Student: This site has a phenylalanine sitting in a loop, among mostly polar neighbours. The target is TRAF-interacting protein with FHA domain-containing protein A from Ictaluridae, possibly just one domain of it.

Target sequence: MLAVSQTMVTEESLTCLHIQLYHPDQSTQPLFSFLRMKEPYKISVEDPIRLGRDGQSCSFVLNDTRVSRKQLSIQGYRKAGSPNLHFTVQNMSQRSKVMVNGYELGHLERADLQEKALLRFSKYELLIWQEPGEAQERFEVLFEKLNVSPSREMGIDVPCRIAVMDTGVRNCQNGPPMIPEPLESDETLYM

Starting 64-residue minibinder: QSLEEEYEQLYQQMYQTYQQMVNALGGDDDDDEYDEEASKRIYSTTLYYNKRLEEIEEQIRRSQ

Predicted starting complex, target first:
């Protein structure tokens, strides 16, 4: 398939990372004061997004001394055979873990972000979903504050223990534990 | 100066003040213990600036 993007020098749509934030103390503590809400940031794919409490090393700042100076980074990249940008998240913190869709990232560990991902660290919940666009050099980040916990609405993503195939057969071998990722199949709202 | 310039200057002042307070917490070590009193001071300062920024935003709205 040729790249039908012969107009890539035109105003192609930008992928938008919607980052929806929740923290149980958000109504009493000014945790998101340094994040512009409801208006997108335009970011080069070459530039990692860094989130943390330190404004000198992070492009996005959480006003919370419980958050590491550099908590996590998100890096966009192009993937062969895919028309869309892809993103990875990396936990930059030495002291805290970042949960991504129910599995844990220790210091400097990475995970690819699926089209919808729930990140959790320190009582923060970031629901990140991607609105794909055509452009390959830039993307947008759009922050929104949630009024309710996404993990409670979706059911908490515990590490999925797909019990090693419960077929009861011998050929259930030593497959490594897997972490399947259907985000709780149906996002049926429930409180 | 315009209200938009005043807003930007105040936002940058808030950001600089915040960063000074973060730096004062002991440098670059990610393993710092939680300091509740320092956090309260940072929150109070941020809330003060937020109120002033909101006042400027309202003035901008009224002058459009």
């Amino acid at each position: 398939m040729l790249a039908v993007s012969q107009t890539m020098v035109t105003e192609e749509s930008l992928t938008c990372l919607h980052i929806q934030l929740y923290h149980p103390d958000q109504s009493t503590q000014p945790l998101f004061s340094f994040l512009r809400m409801k208006e997108p940031y335009k970011i080069s794919v070459e530039d990692p997004i860094r989130l943390g409490r330190d404004g000198q090393s992070c492009s996005f700042v959480l006003n919370d001394t419980r958050v590491s100076r550099k908590q996590l980074s998100i890096q966009g990249y192009r993937k062969a055979g895919s028309p869309n940008l892809h993103f990875t998240v990396q936990n930059m913190s030495q002291r805290s873990k970042v949960m991504v869709n129910g599995y844990e990232l220790g210091h400097l560990e990475r995970a690819d972000l699926q089209e919808k991902a729930l990140l959790r660290f320190s009582k923060y919940e970031l629901l990140i979903w991607q609105e794909p666009g055509e452009a390959q050099e830039r993307f947008e980040v759009l922050f929104e504050k949630l009024n309710v916990s996404p993990s409670r609405e979706m059911g908490i993503d515990v590490p999925c223990r797909i019990a090693v195939m419960d077929t009861g057969v011998r050929n259930c071998q030593n497959g490594p534990p897997m972490i399947p990722e259907p985000l709780e199949s149906d996002e049926t709202l429930y409180m | 100066q315009s209200l938009e310039e005043e807003y930007e200057q105040l936002y940058q002042q808030m950001y600089q003040t915040y960063q000074q307070m973060v730096n004062a917490l002991g440098g670059d070590d990610d393993d710092d213990e939680y300091d509740e009193e320092a956090s309260k001071r940072i929150y109070s300062t941020t809330l003060y600036y937020n109120k002033r920024l909101e006042e400027i935003e309202e003035q901008i709205r009224r002058s459009q």

How does the binder meet that phenylalanine?

Tutor: Its first helix lays M14, Y15 and Y18 against that residue, the target's F34. A loop and a second helix reach neighbouring patches. All structures and binding effects here are inferred by computation, not observed. Each design is compared with the reference, the best so far, which is initially the starting sequence.

Student: What does Y43→D do in the binder's second helix?

Tutor: Predicted affinity decreases sharply. Tyrosine lies against the target's Q29, P30 and N63 and hydrogen-bonds to Q29, whereas aspartate keeps only the P30 contact. Lost coverage may contribute, as may placing a negative charge near the target's D64.

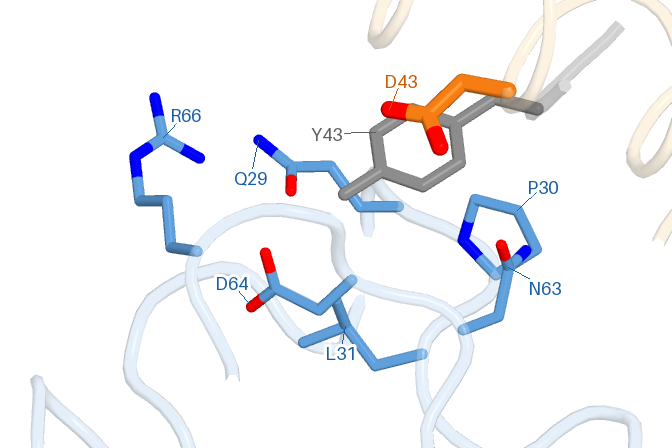
Y43→D near target Q29, P30, N63 and D64, with the old side chain gray, the new one orange and target residues blue. The close-ups each come from a single predicted structure, whose polar contacts are dashed; the text counts only contacts that most of the models share.

Student: And Y18→W, in the first helix?

Tutor: It is predicted to be very harmful. Tryptophan still meets the target's F34 and N63, but trades V61 for D64 and T65 and loses the hydrogen bond to the L62 backbone. The larger ring probably fits this spot poorly.

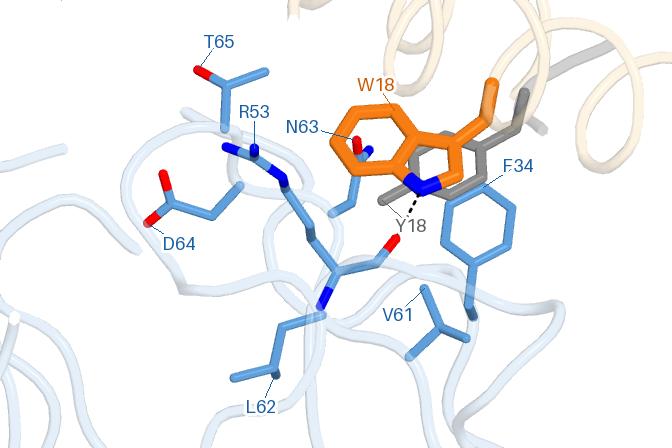
Y18→W among target F34, R53, V61, L62 and N63.

Student: Suppose loop edit D30→M comes with Y43→V and T46→N?

Tutor: Predicted affinity decreases steeply. Binder position 30 only grazes the target either way. Valine makes no lasting contact, while asparagine keeps a hydrogen bond to the target's N63 but leaves its P30. Uncovering that proline is a plausible cost, though no edit can be blamed individually.

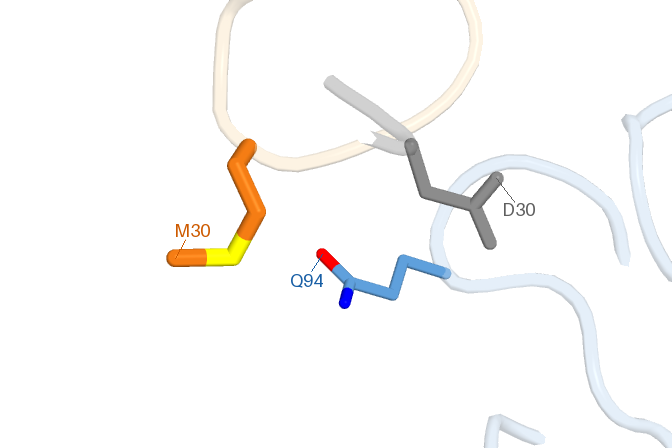
D30→M near target Q94, with the old binder superimposed on the new pose.

Student: What about G27→R in the loop?

Tutor: That is predicted to be harmless, with no gain, so glycine stays. Both residues hydrogen-bond to the target's R69 through their backbone, and the added side chain finds no partner.

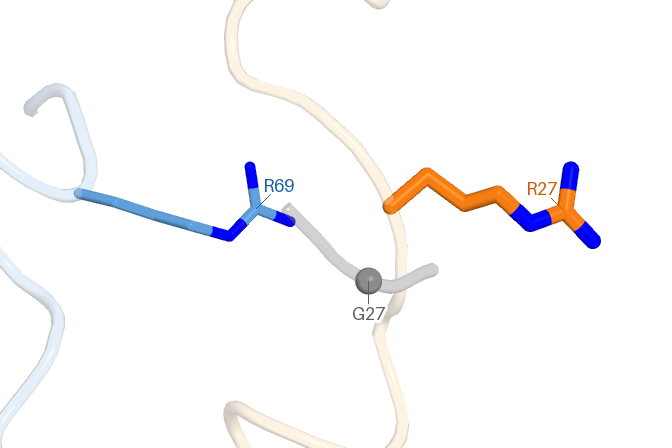
G27→R beside target R69.

Student: Does Y11→F in the first helix matter?

Tutor: Predicted affinity is essentially unchanged. Tyrosine only brushes the target's S33 and F34, while phenylalanine settles against F34. That contact alone does not displace the reference.

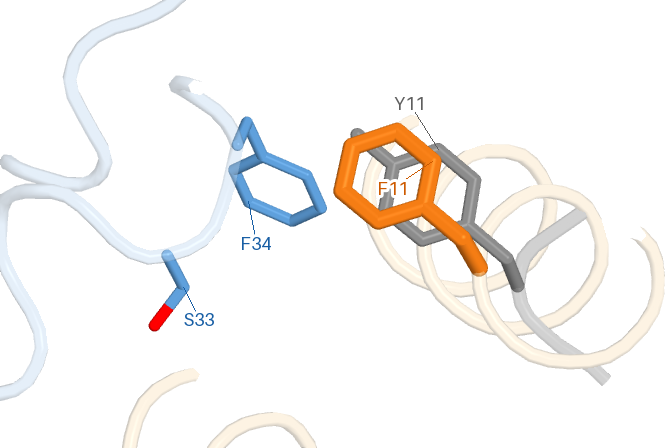
Y11→F beside target S33 and F34.

Student: How about Y11→F together with V22→L and S39→Q?

Tutor: The combination is predicted to be helpful and becomes the reference. F11 meets the target's F34, and leucine rests on its R53 and D54, which valine hardly reaches. In the second helix, glutamine keeps serine's hydrogen bond to target T65 and also bonds to that residue's backbone. Longer reach may explain the gain, but the credit cannot be divided.

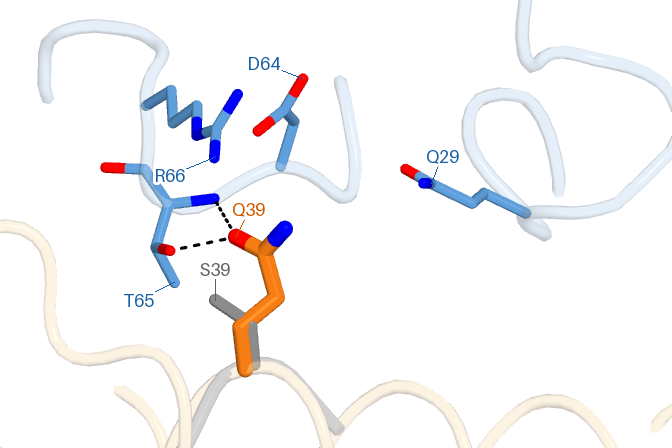
S39→Q near target Q29, D64, T65 and R66.

Student: From there, what does L22→A do?

Tutor: It is predicted to be strongly harmful. Alanine loses leucine's contacts with the target's R53 and D54, and the binder's nearby Q19 loses its hydrogen bond to D54. Some nonpolar bulk here seems to support the surrounding interface.

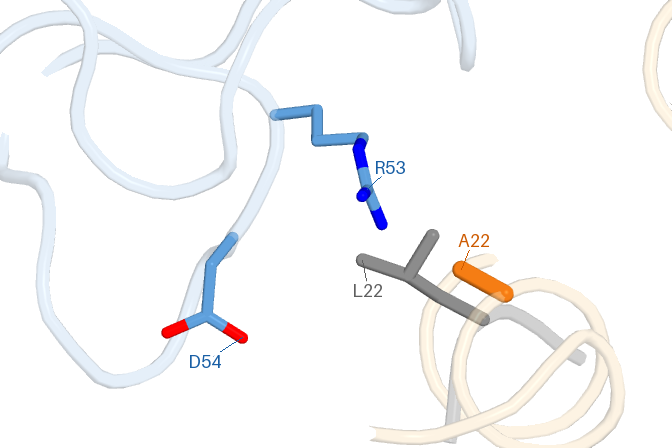
L22→A beside target R53 and D54.

Student: And F11→H?

Tutor: Predicted affinity decreases. Histidine leaves the target's F34 and merely skims S33. Its smaller, more polar ring is probably a poorer partner for this greasy spot.

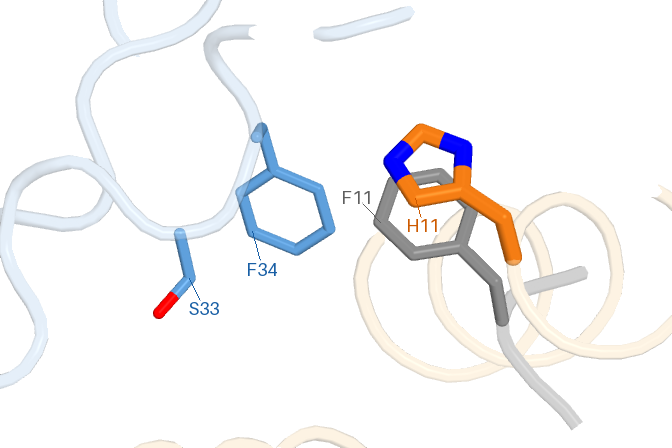
F11→H near target S33 and F34.

Student: What happens with L47→R in the second helix?

Tutor: Predicted affinity increases, and this design becomes the reference. Like leucine, arginine lies against the target's P30, but it also hydrogen-bonds to the backbone of T28. A long carbon stem with a polar tip can do both jobs. The binder's D29 also gains a salt bridge to target R53, which may contribute.

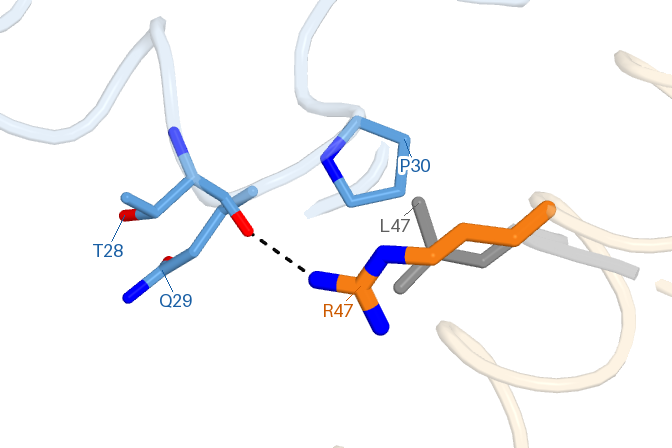
L47→R beside target T28, Q29 and P30.

Student: What of D32→L in the loop?

Tutor: It is predicted to be harmless but is not kept. Aspartate's salt bridge to the target's R95 gives way to a backbone hydrogen bond, and leucine leans on target R53 and T65. The binder's D29 loses its salt bridge as other loop backbone bonds form, so gains and losses may cancel.

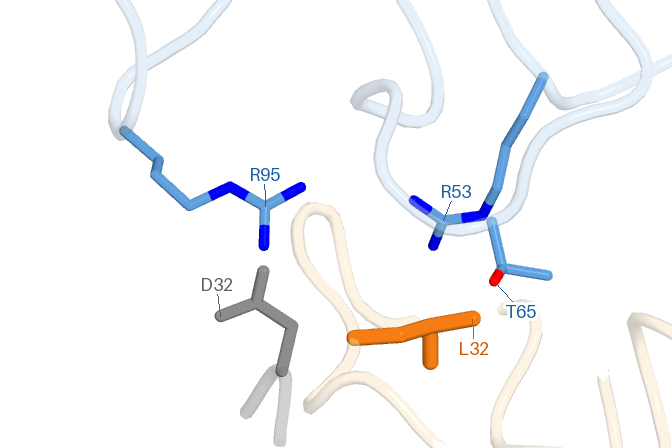
D32→L among target R53, T65 and R95.

Student: And M14→F in the first helix?

Tutor: Predicted affinity holds about level, and methionine stays. Phenylalanine keeps the contact with target F34 and adds S33, while the second helix sheds some contacts. Either hydrophobic side chain seems adequate.

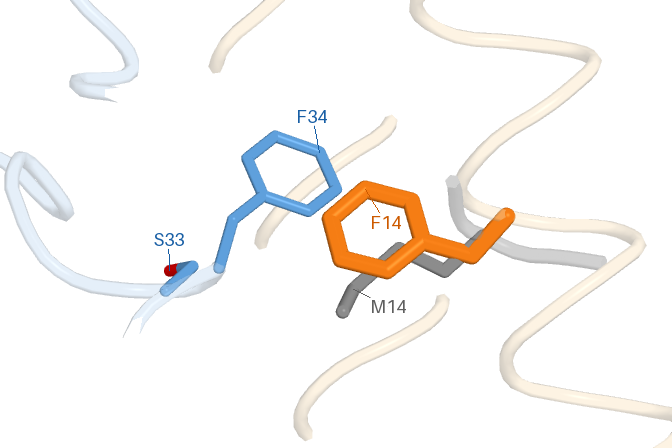
M14→F beside target S33 and F34.

Student: What does Y43→F do?

Tutor: The edit is predicted to be harmless, leaving the reference as it is. Hydrogen bonds to the target's Q29 and N63 backbone disappear, but the ring still covers Q29, P30 and N63, and now touches L31. The hydroxyl appears dispensable.

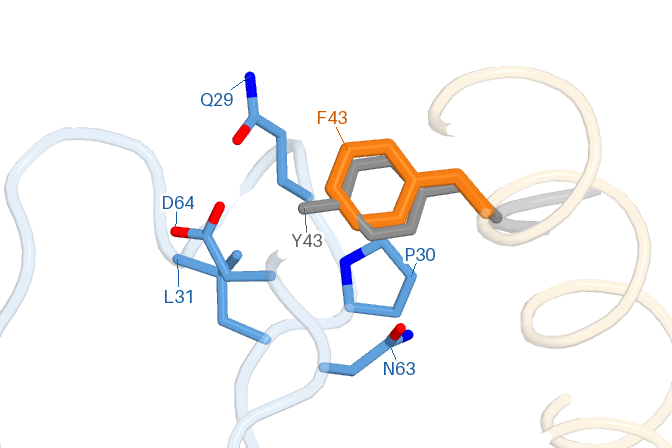
Y43→F among target Q29, P30, L31 and N63.

Student: And Y15→F?

Tutor: Predicted affinity barely moves, so tyrosine remains. The hydrogen bond to the target's G55 backbone goes, while the ring stays against F34, G55 and V61. Packing probably does most of the work.

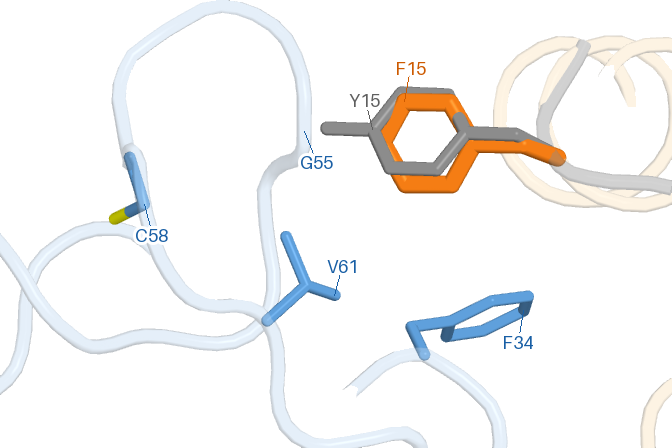
Y15→F among target F34, G55, C58 and V61.

Student: What if Y43→N, T46→I and N50→L come together?

Tutor: They are predicted to be harmless overall and are not adopted. Asparagine leaves the target's Q29 but touches P30 and hydrogen-bonds to N63. Isoleucine gives up threonine's bond to N63 while spanning target P30 and F34, and leucine swaps a hydrogen bond to target S33 for packing. So binder position 43 can do without a ring, perhaps because its neighbours compensate.

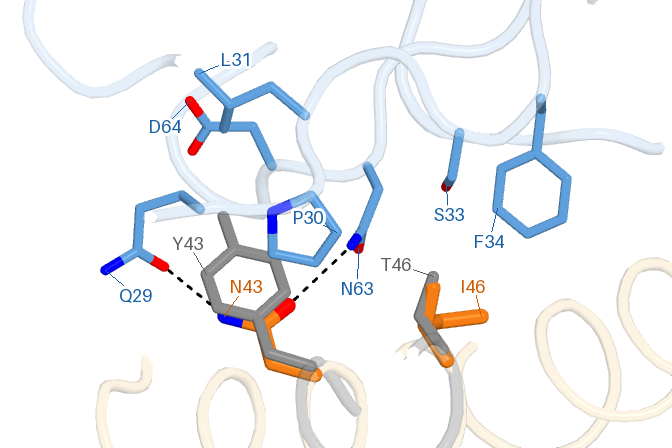
Y43→N and T46→I near target Q29, P30, S33, F34 and N63.

Student: How does L22→I fare?

Tutor: Predicted affinity stays about the same, and leucine is retained. Leucine rests on the target's R53, whereas isoleucine only grazes R53, D54 and R69. Direct contacts therefore do not fully explain why alanine fares so much worse.

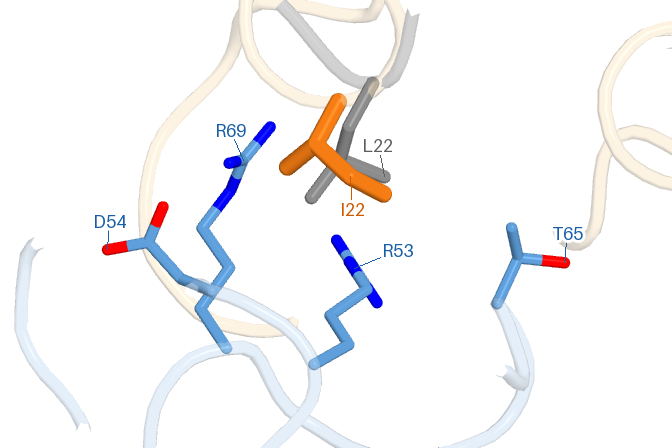
L22→I near target R53, D54, T65 and R69.

Student: Which design is best overall?

Tutor: The one carrying Y11→F, V22→L, S39→Q and L47→R. Its predicted affinity increases over the start, and its interface is modelled with confidence.

Final sequence: QSLEEEYEQLFQQMYQTYQQMLNALGGDDDDDEYDEEAQKRIYSTTRYYNKRLEEIEEQIRRSQ

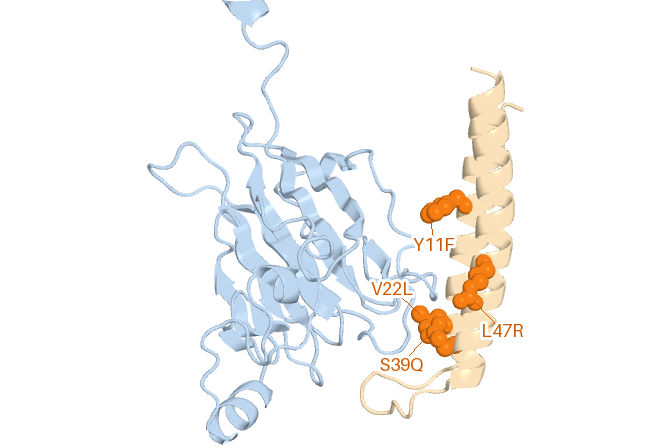
The final complex, with the target pale blue, the binder pale orange and side chains that differ from the start as orange spheres.

Student: So what does this target want from a binder?

Tutor: The predictions favor hydrophobic side chains around the target's F34: phenylalanine or tyrosine at binder positions 11 and 15, methionine or phenylalanine at 14, and tyrosine at 18. Position 22, near target R53, suits leucine or isoleucine.

On the second helix, they favor covering the target's P30 with an aromatic ring at 43, or with asparagine there alongside hydrophobic residues at 46 and 50. Arginine at 47 reaches the target's backbone, and glutamine at 39, seen only in combination, bonds to target T65. The binder's loop is more forgiving at 27 and 32.

They disfavor histidine at 11, tryptophan at 18, alanine at 22, aspartate at 43, and the combination of methionine at 30, valine at 43 and asparagine at 46.